Designing a minibinder against a Mesorhizobium EthD domain protein

The target is an EthD domain-containing protein from Mesorhizobium sp. 131-2-1, and the sequence used may be one domain of it. The site is a mostly helical surface with both nonpolar and charged side chains, which a 67-residue minibinder meets with its second and third helices.

Target: MAKMLVIYKTPADPEAFDRHYFEVHVPLAKKLPGLRRYDISRRPIIKRSAGEMPYLVGTLYFDSLADMQSAFATEIGIACAADRRILAPGDDDLTMLLFDVDEV

Starting binder: MSEEDLEKMSYKELKELFSEVIEELIELAKRSGGNSEEAEELREFIVRIQIALYEQFKREEEEESSQ

Folding the sequences together gives this model.
Amino acid sequence: MAKMLVIYKTPADPEAFDRHYFEVHVPLAKKLPGLRRYDISRRPIIKRSAGEMPYLVGTLYFDSLADMQSAFATEIGIACAADRRILAPGDDDLTMLLFDVDEV
Amino acid sequence: MSEEDLEKMSYKELKELFSEVIEELIELAKRSGGNSEEAEELREFIVRIQIALYEQFKREEEEESSQ
Repeated sequence: MAKMLVIYKTPADPEAFDRHYFEVHVPLAKKLPGLRRYDISRRPIIKRSAGEMPYLVGTLYFDSLADMQSAFATEIGIACAADRRILAPGDDDLTMLLFDVDEV
Repeated sequence: MSEEDLEKMSYKELKELFSEVIEELIELAKRSGGNSEEAEELREFIVRIQIALYEQFKREEEEESSQ
């Protein structure tokens, strides 16, 4: 199993972000081949560390890191990447982590 | 279709166009493997539609606030 964690900082216009995210971004991302699950954080997020509070955490689930990378190389994946740049235009506006998961 | 044409479209029309152009790009990729000038043009058009969808909502908010 593999996960993509997408962590957004508070956007300049939260209402515009939310409308676009739920009406455009999420429906597009649900078309990704091999996507098994997609969930988001519910507000409020409880942060137990120093640093900036995240606005929204999205988690996408795939069978493997290879399947995830293949999905994001497709036309849907390319469109998703472009849409993330609209939602989070600055380098500091989001953190994105892709990894395989081990059960411990 | 030009950027000026996109600005004239409603939000609903833009969402329908977005879905249609995405499907067209997917079908083109199946036929050609996605490595063509036509595919590149469609990808660029999709980005313009995405921007228009985002900006259309912001414009509607401003108009409501000014009334």

All structures and outcomes here are computed, with each mutation's effect inferred from a predicted complex rather than measured. Each round is made on the running best and compared with it, beginning with the starting binder. Mutations are always in the binder.

1. Q: In helix 3, L53 rests against the target's V24, and F57 against its R19. What does L53V/F57D do?
A: It brings a large predicted loss and is dropped. No reliable binding pose emerges, so there are no new contacts to read. Shortening one nonpolar side chain and replacing another with a charge probably strips away packing, though the blame cannot be divided.

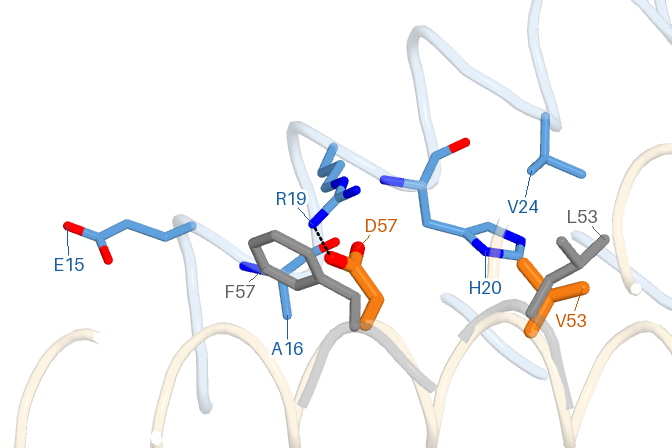
L53V/F57D near the target's R19 and V24, with old side chains gray, new ones orange and target residues blue. Dashes in these pictures mark polar contacts in a single prediction; a bond that most other predictions lack is treated as absent in the text.

2. Q: I51, in helix 3, lies against the target's I86. How does I51Q fare?
A: Predicted affinity is about the same, and the starting binder remains the running best. Glutamine only grazes I86, which suggests that close packing here contributes little.

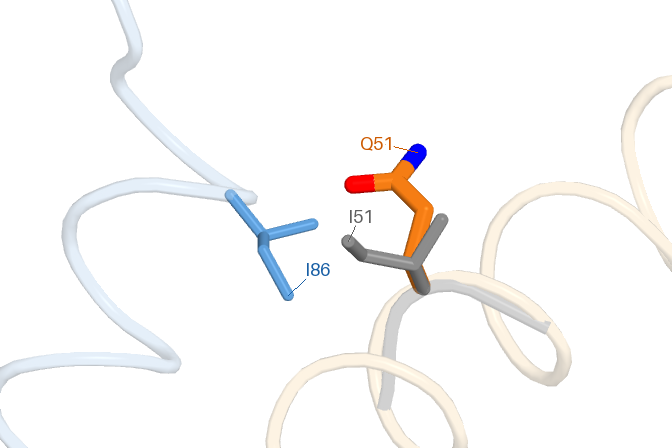
I51Q beside the target's I86.

3. Q: L25, in helix 2, presses on the target's E75. What follows from L25A?
A: This is a predicted gain, and L25A joins the running best. Alanine still touches E75, while the binder's R43 stops packing against that glutamate but keeps their salt bridge. A smaller group may sit more easily beside the charged side chain, but the contacts offer no clear explanation.

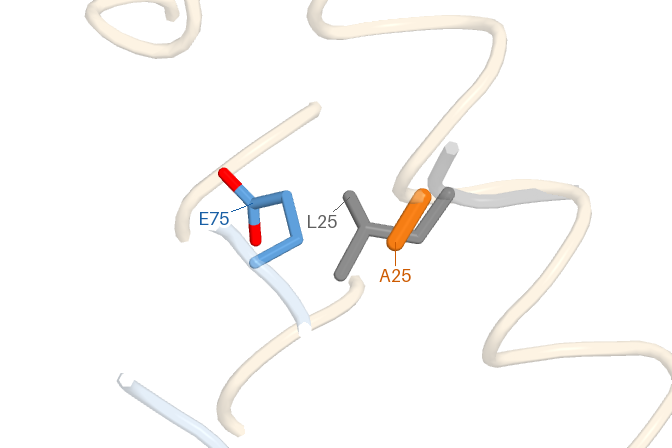
L25A beside the target's E75.

4. Q: In helix 3, R43 forms a salt bridge with the target's E75 and leans on I78, while V47 skims the target's A82 and I86. What does R43H/V47T do?
A: The pair is expected to reduce affinity and is discarded. Histidine touches E75 and I78, but a hydrogen bond replaces the salt bridge. Threonine stays as peripheral as valine, and the binder's K15 loses its salt bridge to the target's E23. Weaker charge pairing is a plausible cause, though neither mutation is tested alone.

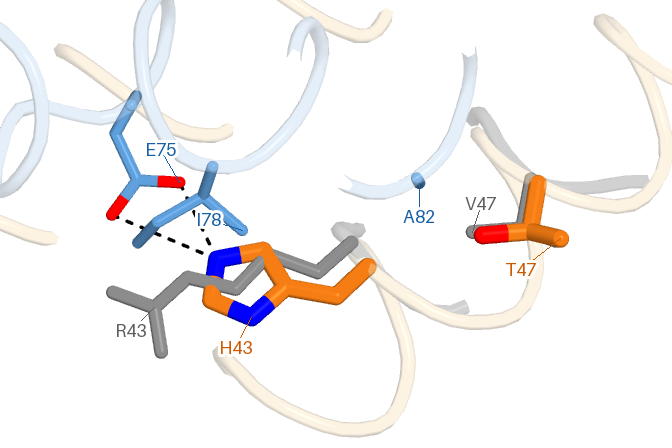
R43H/V47T with the target's E75, I78 and A82.

5. Q: In helix 3, Y54 nestles among the target's A16, H20 and I86, and F57 covers its A16 and R19. What comes of Y54H/F57T?
A: The prediction is essentially level, so neither is kept. Histidine retains all three of tyrosine's partners, and threonine touches R19 and H20. Smaller, uncharged side chains apparently can cover this patch.

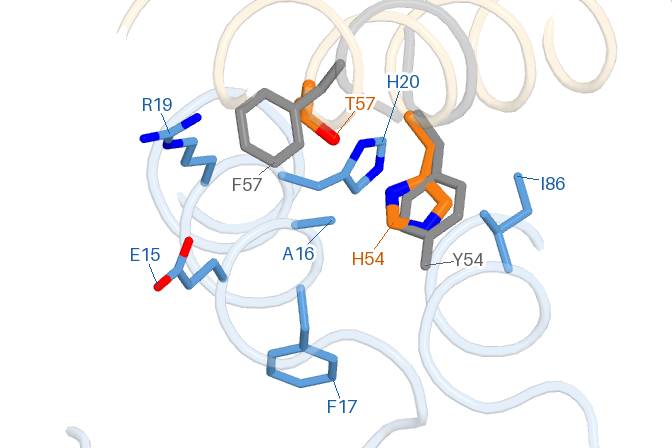
Y54H/F57T near the target's A16, R19, H20 and I86.

6. Q: Y11, in helix 2, hydrogen-bonds to the target's E23, and I51 contacts its I86. How does Y11F/I51Q compare?
A: Expected affinity hardly moves, and the running best stands. Phenylalanine lies against E23 and V24, glutamine against I86, and the binder's F57 adds contacts with the target's H20 and E23. The added packing may offset the missing hydrogen bond.

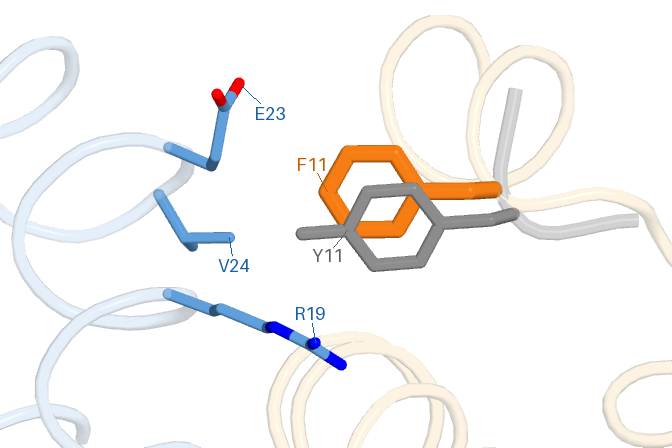
Y11F near the target's R19, E23 and V24.

7. Q: Q50, in helix 3, hydrogen-bonds to the backbone of the target's A79 and rests on D83. What does Q50L do?
A: There is no appreciable predicted change, and it is not kept. Leucine still meets D83 but cannot make the hydrogen bond, and the binder's F18 loses contact with the target's V24. Nonpolar bulk seems a roughly even trade for the polar bond.

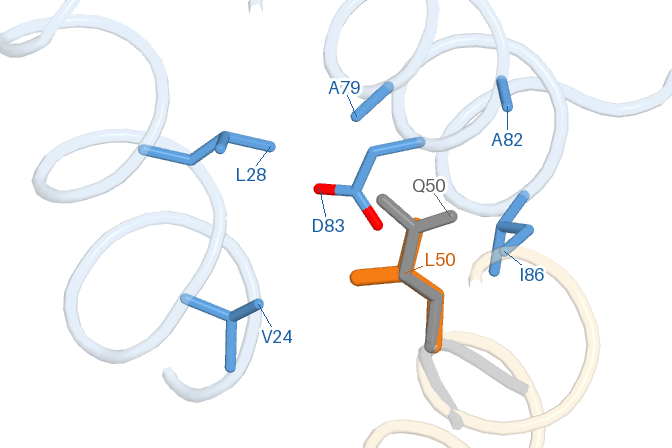
Q50L near the target's A79, D83 and I86.

8. Q: Q50 still contacts the target's A79 and D83, and F57 its A16 and R19. What happens with Q50L/F57I?
A: Together they are expected to enhance affinity, and both are carried forward. Leucine reaches I86 as well as D83, and isoleucine touches A16, R19 and H20. The binder's Y54 picks up the target's F17, and its E60 pairs with R19, although the K15 salt bridge to E23 and the F18 contact with V24 disappear. A smaller residue at 57 may let helix 3 settle more snugly. Without F57I alone, it is unclear whether the gain needs both.

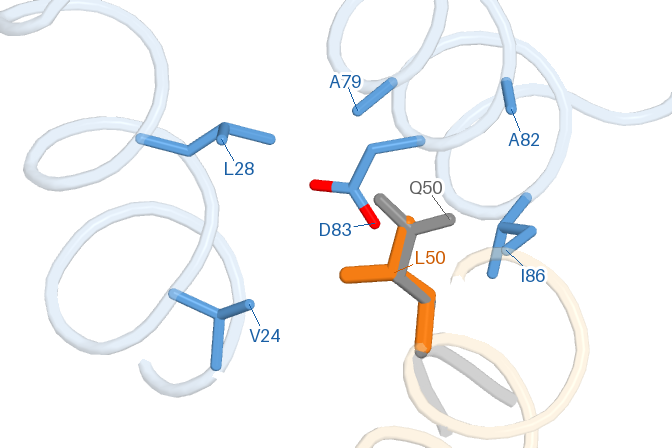
Q50L with the target's A79, A82, D83 and I86.

9. Q: L50 now sits against the target's D83 and I86. What is the effect of L50N?
A: The predicted loss is large, with no dependable pose, and leucine stays. Polarity alone is an unlikely explanation, since glutamine served here earlier. Asparagine may be too short to reach glutamine's backbone partner and too polar to replace leucine's packing.

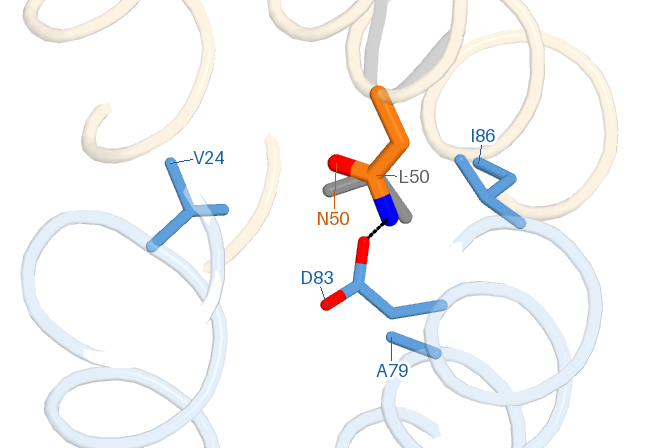
L50N near the target's V24, A79, D83 and I86.

10. Q: A25 touches the target's E75, and the loop residue G34 just brushes it. How does A25L/G34K fare?
A: Predicted affinity holds steady, and neither is adopted. Leucine contacts E75 again, and K34 hydrogen-bonds to the backbone of the target's A73. That bond may offset a cost of restoring leucine, or the preference for alanine may have faded as the design changed.

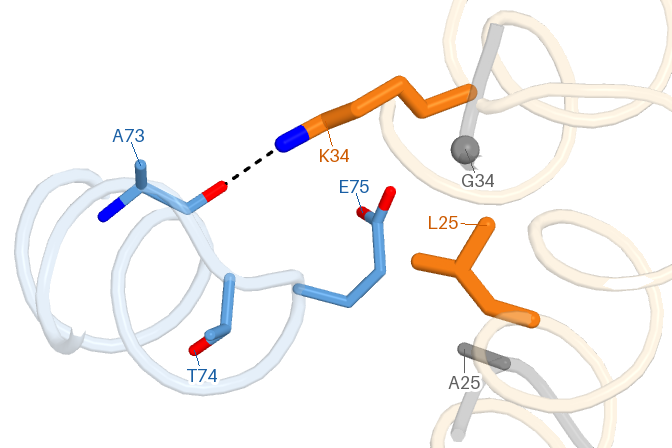
A25L/G34K beside the target's A73, T74 and E75.

11. Q: I57 contacts the target's A16, R19 and H20, while E61, a turn farther along helix 3, grazes its E15, A16 and R19. What does I57T/E61I do?
A: A predicted gain puts both into the running best. Threonine keeps A16 and R19, and I61 settles against E15, A16 and R19. The binder's E64 takes over from E60 as R19's salt-bridge partner, though it lies near the like-charged E15, and Y54 loses the target's F17. Replacing an acid near E15 with a nonpolar side chain plausibly eases repulsion and adds packing, but neither mutation is isolated.

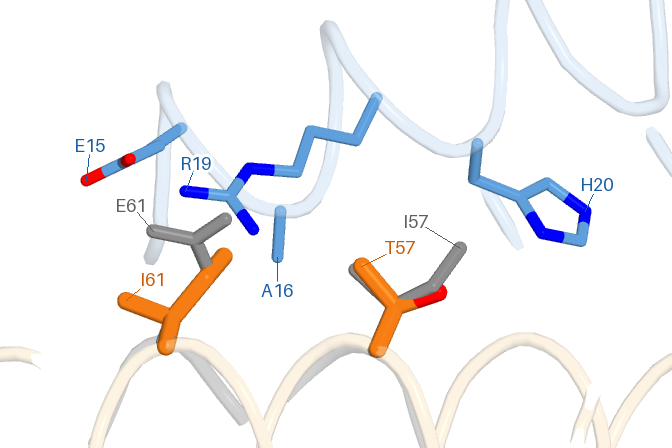
I57T/E61I with the target's E15, A16, R19 and H20.

12. Q: Y54 lies among the target's A16, H20 and I86. What follows from Y54F?
A: It is neutral in the prediction, and tyrosine stays. Phenylalanine keeps the same partners, and the binder's K58 comes to touch A16. As with histidine in round 5, a ring seems sufficient without the hydroxyl.

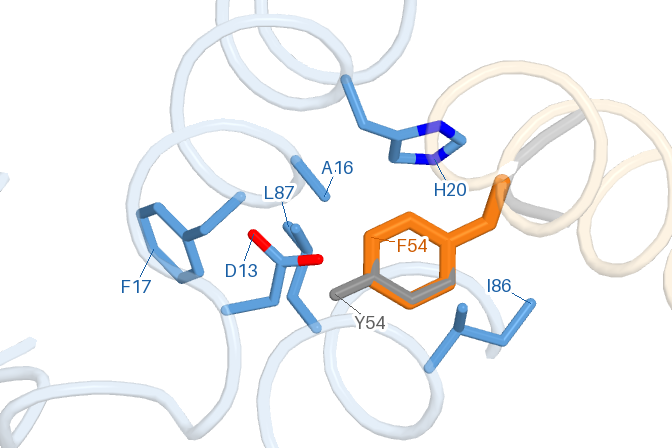
Y54F among the target's A16, F17, H20 and I86.

13. Q: Y11 hydrogen-bonds to the target's E23, and I22, in helix 2, lightly contacts its L28, I76 and A79. What comes of Y11F/I22L?
A: Little changes in expected affinity, so the running best is retained. Phenylalanine again lies on E23 and V24, L22 skims L28, E75 and A79, and the binder's L50 loses the target's I86. Both swaps preserve size and largely nonpolar character, which probably explains the tolerance.

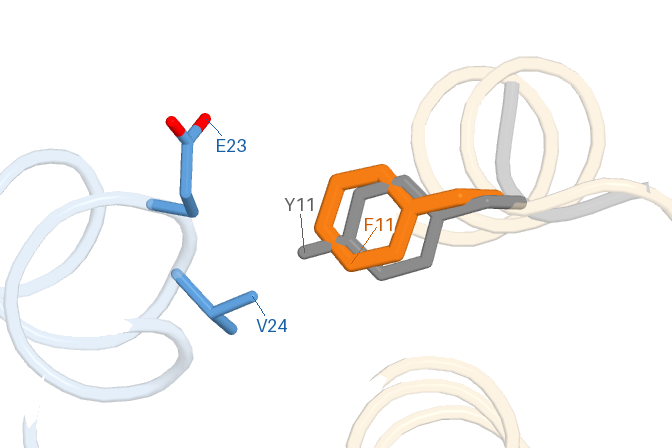
Y11F beside the target's E23 and V24.

14. Q: S2, in the binder's N-terminal loop, has no lasting contact with the target. What does S2T do?
A: The prediction stays level, and it is not kept. Threonine makes no consistent contact either, so the interface probably never feels the swap.

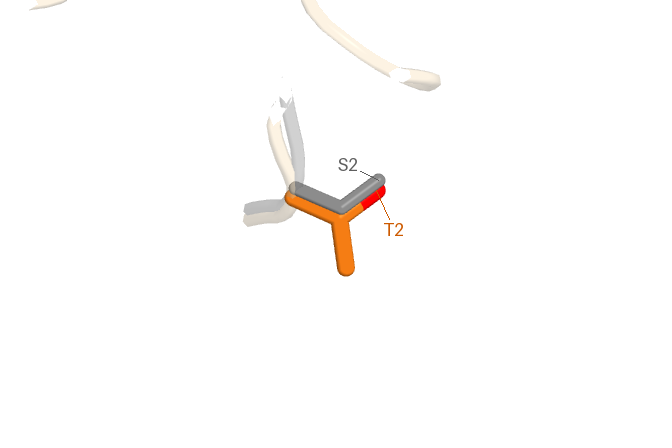
S2T, with no target residue close enough to be drawn.

15. Q: D5, in helix 1, makes no regular contact with the target, and A29, in helix 2, grazes the target's E75. How does D5E/A29R compare?
A: It is expected to reduce affinity greatly and is set aside. The binder adopts a different pose, with R29 forming a salt bridge to the target's E23 and E5 still uninvolved. Arginine may be too bulky for alanine's place, which makes it the likelier cause.

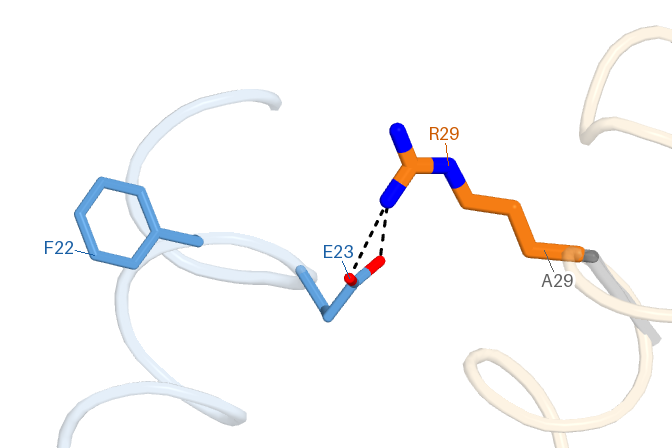
A29R near the target's F22 and E23, with the old binder laid onto the new pose.

16. Q: I22 lightly contacts the target's L28, I76 and A79, and A29 its E75. What happens with I22L/A29R?
A: The result is a predicted loss, and the running best stands. The pose shifts here too: L22 lands on the target's H20, and R29 lies against E23 in a salt bridge. Because I22L was tolerated in round 13 and both displaced designs carry A29R, arginine is the probable cause. A new salt bridge need not repay the disruption of an existing interface.

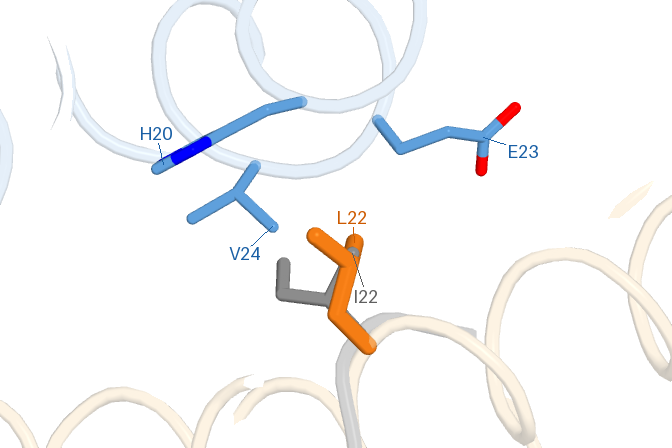
I22L near the target's H20, E23 and V24, with the old binder laid onto the new pose.

The best design overall comes from round 11 and carries L25A/Q50L/F57T/E61I. It shows a large predicted gain over the start, with a confidently modelled interface.

Final binder: MSEEDLEKMSYKELKELFSEVIEEAIELAKRSGGNSEEAEELREFIVRILIALYEQTKREIEEESSQ

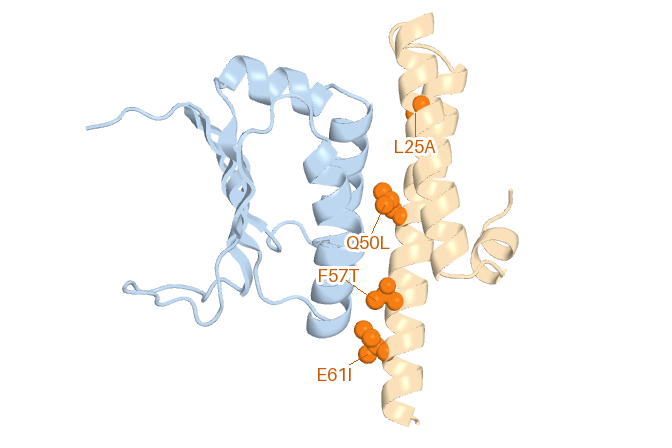
The final complex, with the target pale blue, the binder pale orange and side chains that differ from the start as orange spheres.

For this target, the predictions favor a largely nonpolar face on the binder's helix 3. Position 50 suits leucine against the target's D83 and I86, with glutamine workable earlier. Position 54 accepts several rings against A16, H20 and I86. Threonine at 57 with isoleucine at 61 covers the target's E15, A16 and R19 well. L53 on the target's V24 and R43 paired with its E75 are worth keeping, although each was changed only alongside another mutation.

On helix 2, the predictions favor small residues near the target's E75: alanine at 29 and, less firmly, at 25. The binder's F18 and I26 supply nonpolar contacts with the target's L28 and I76, but are untested. Positions 11, 22 and 51 tolerate the swaps tried. The predictions argue against asparagine at 50, arginine at 29, valine at 53 combined with aspartate at 57, and histidine at 43 combined with threonine at 47.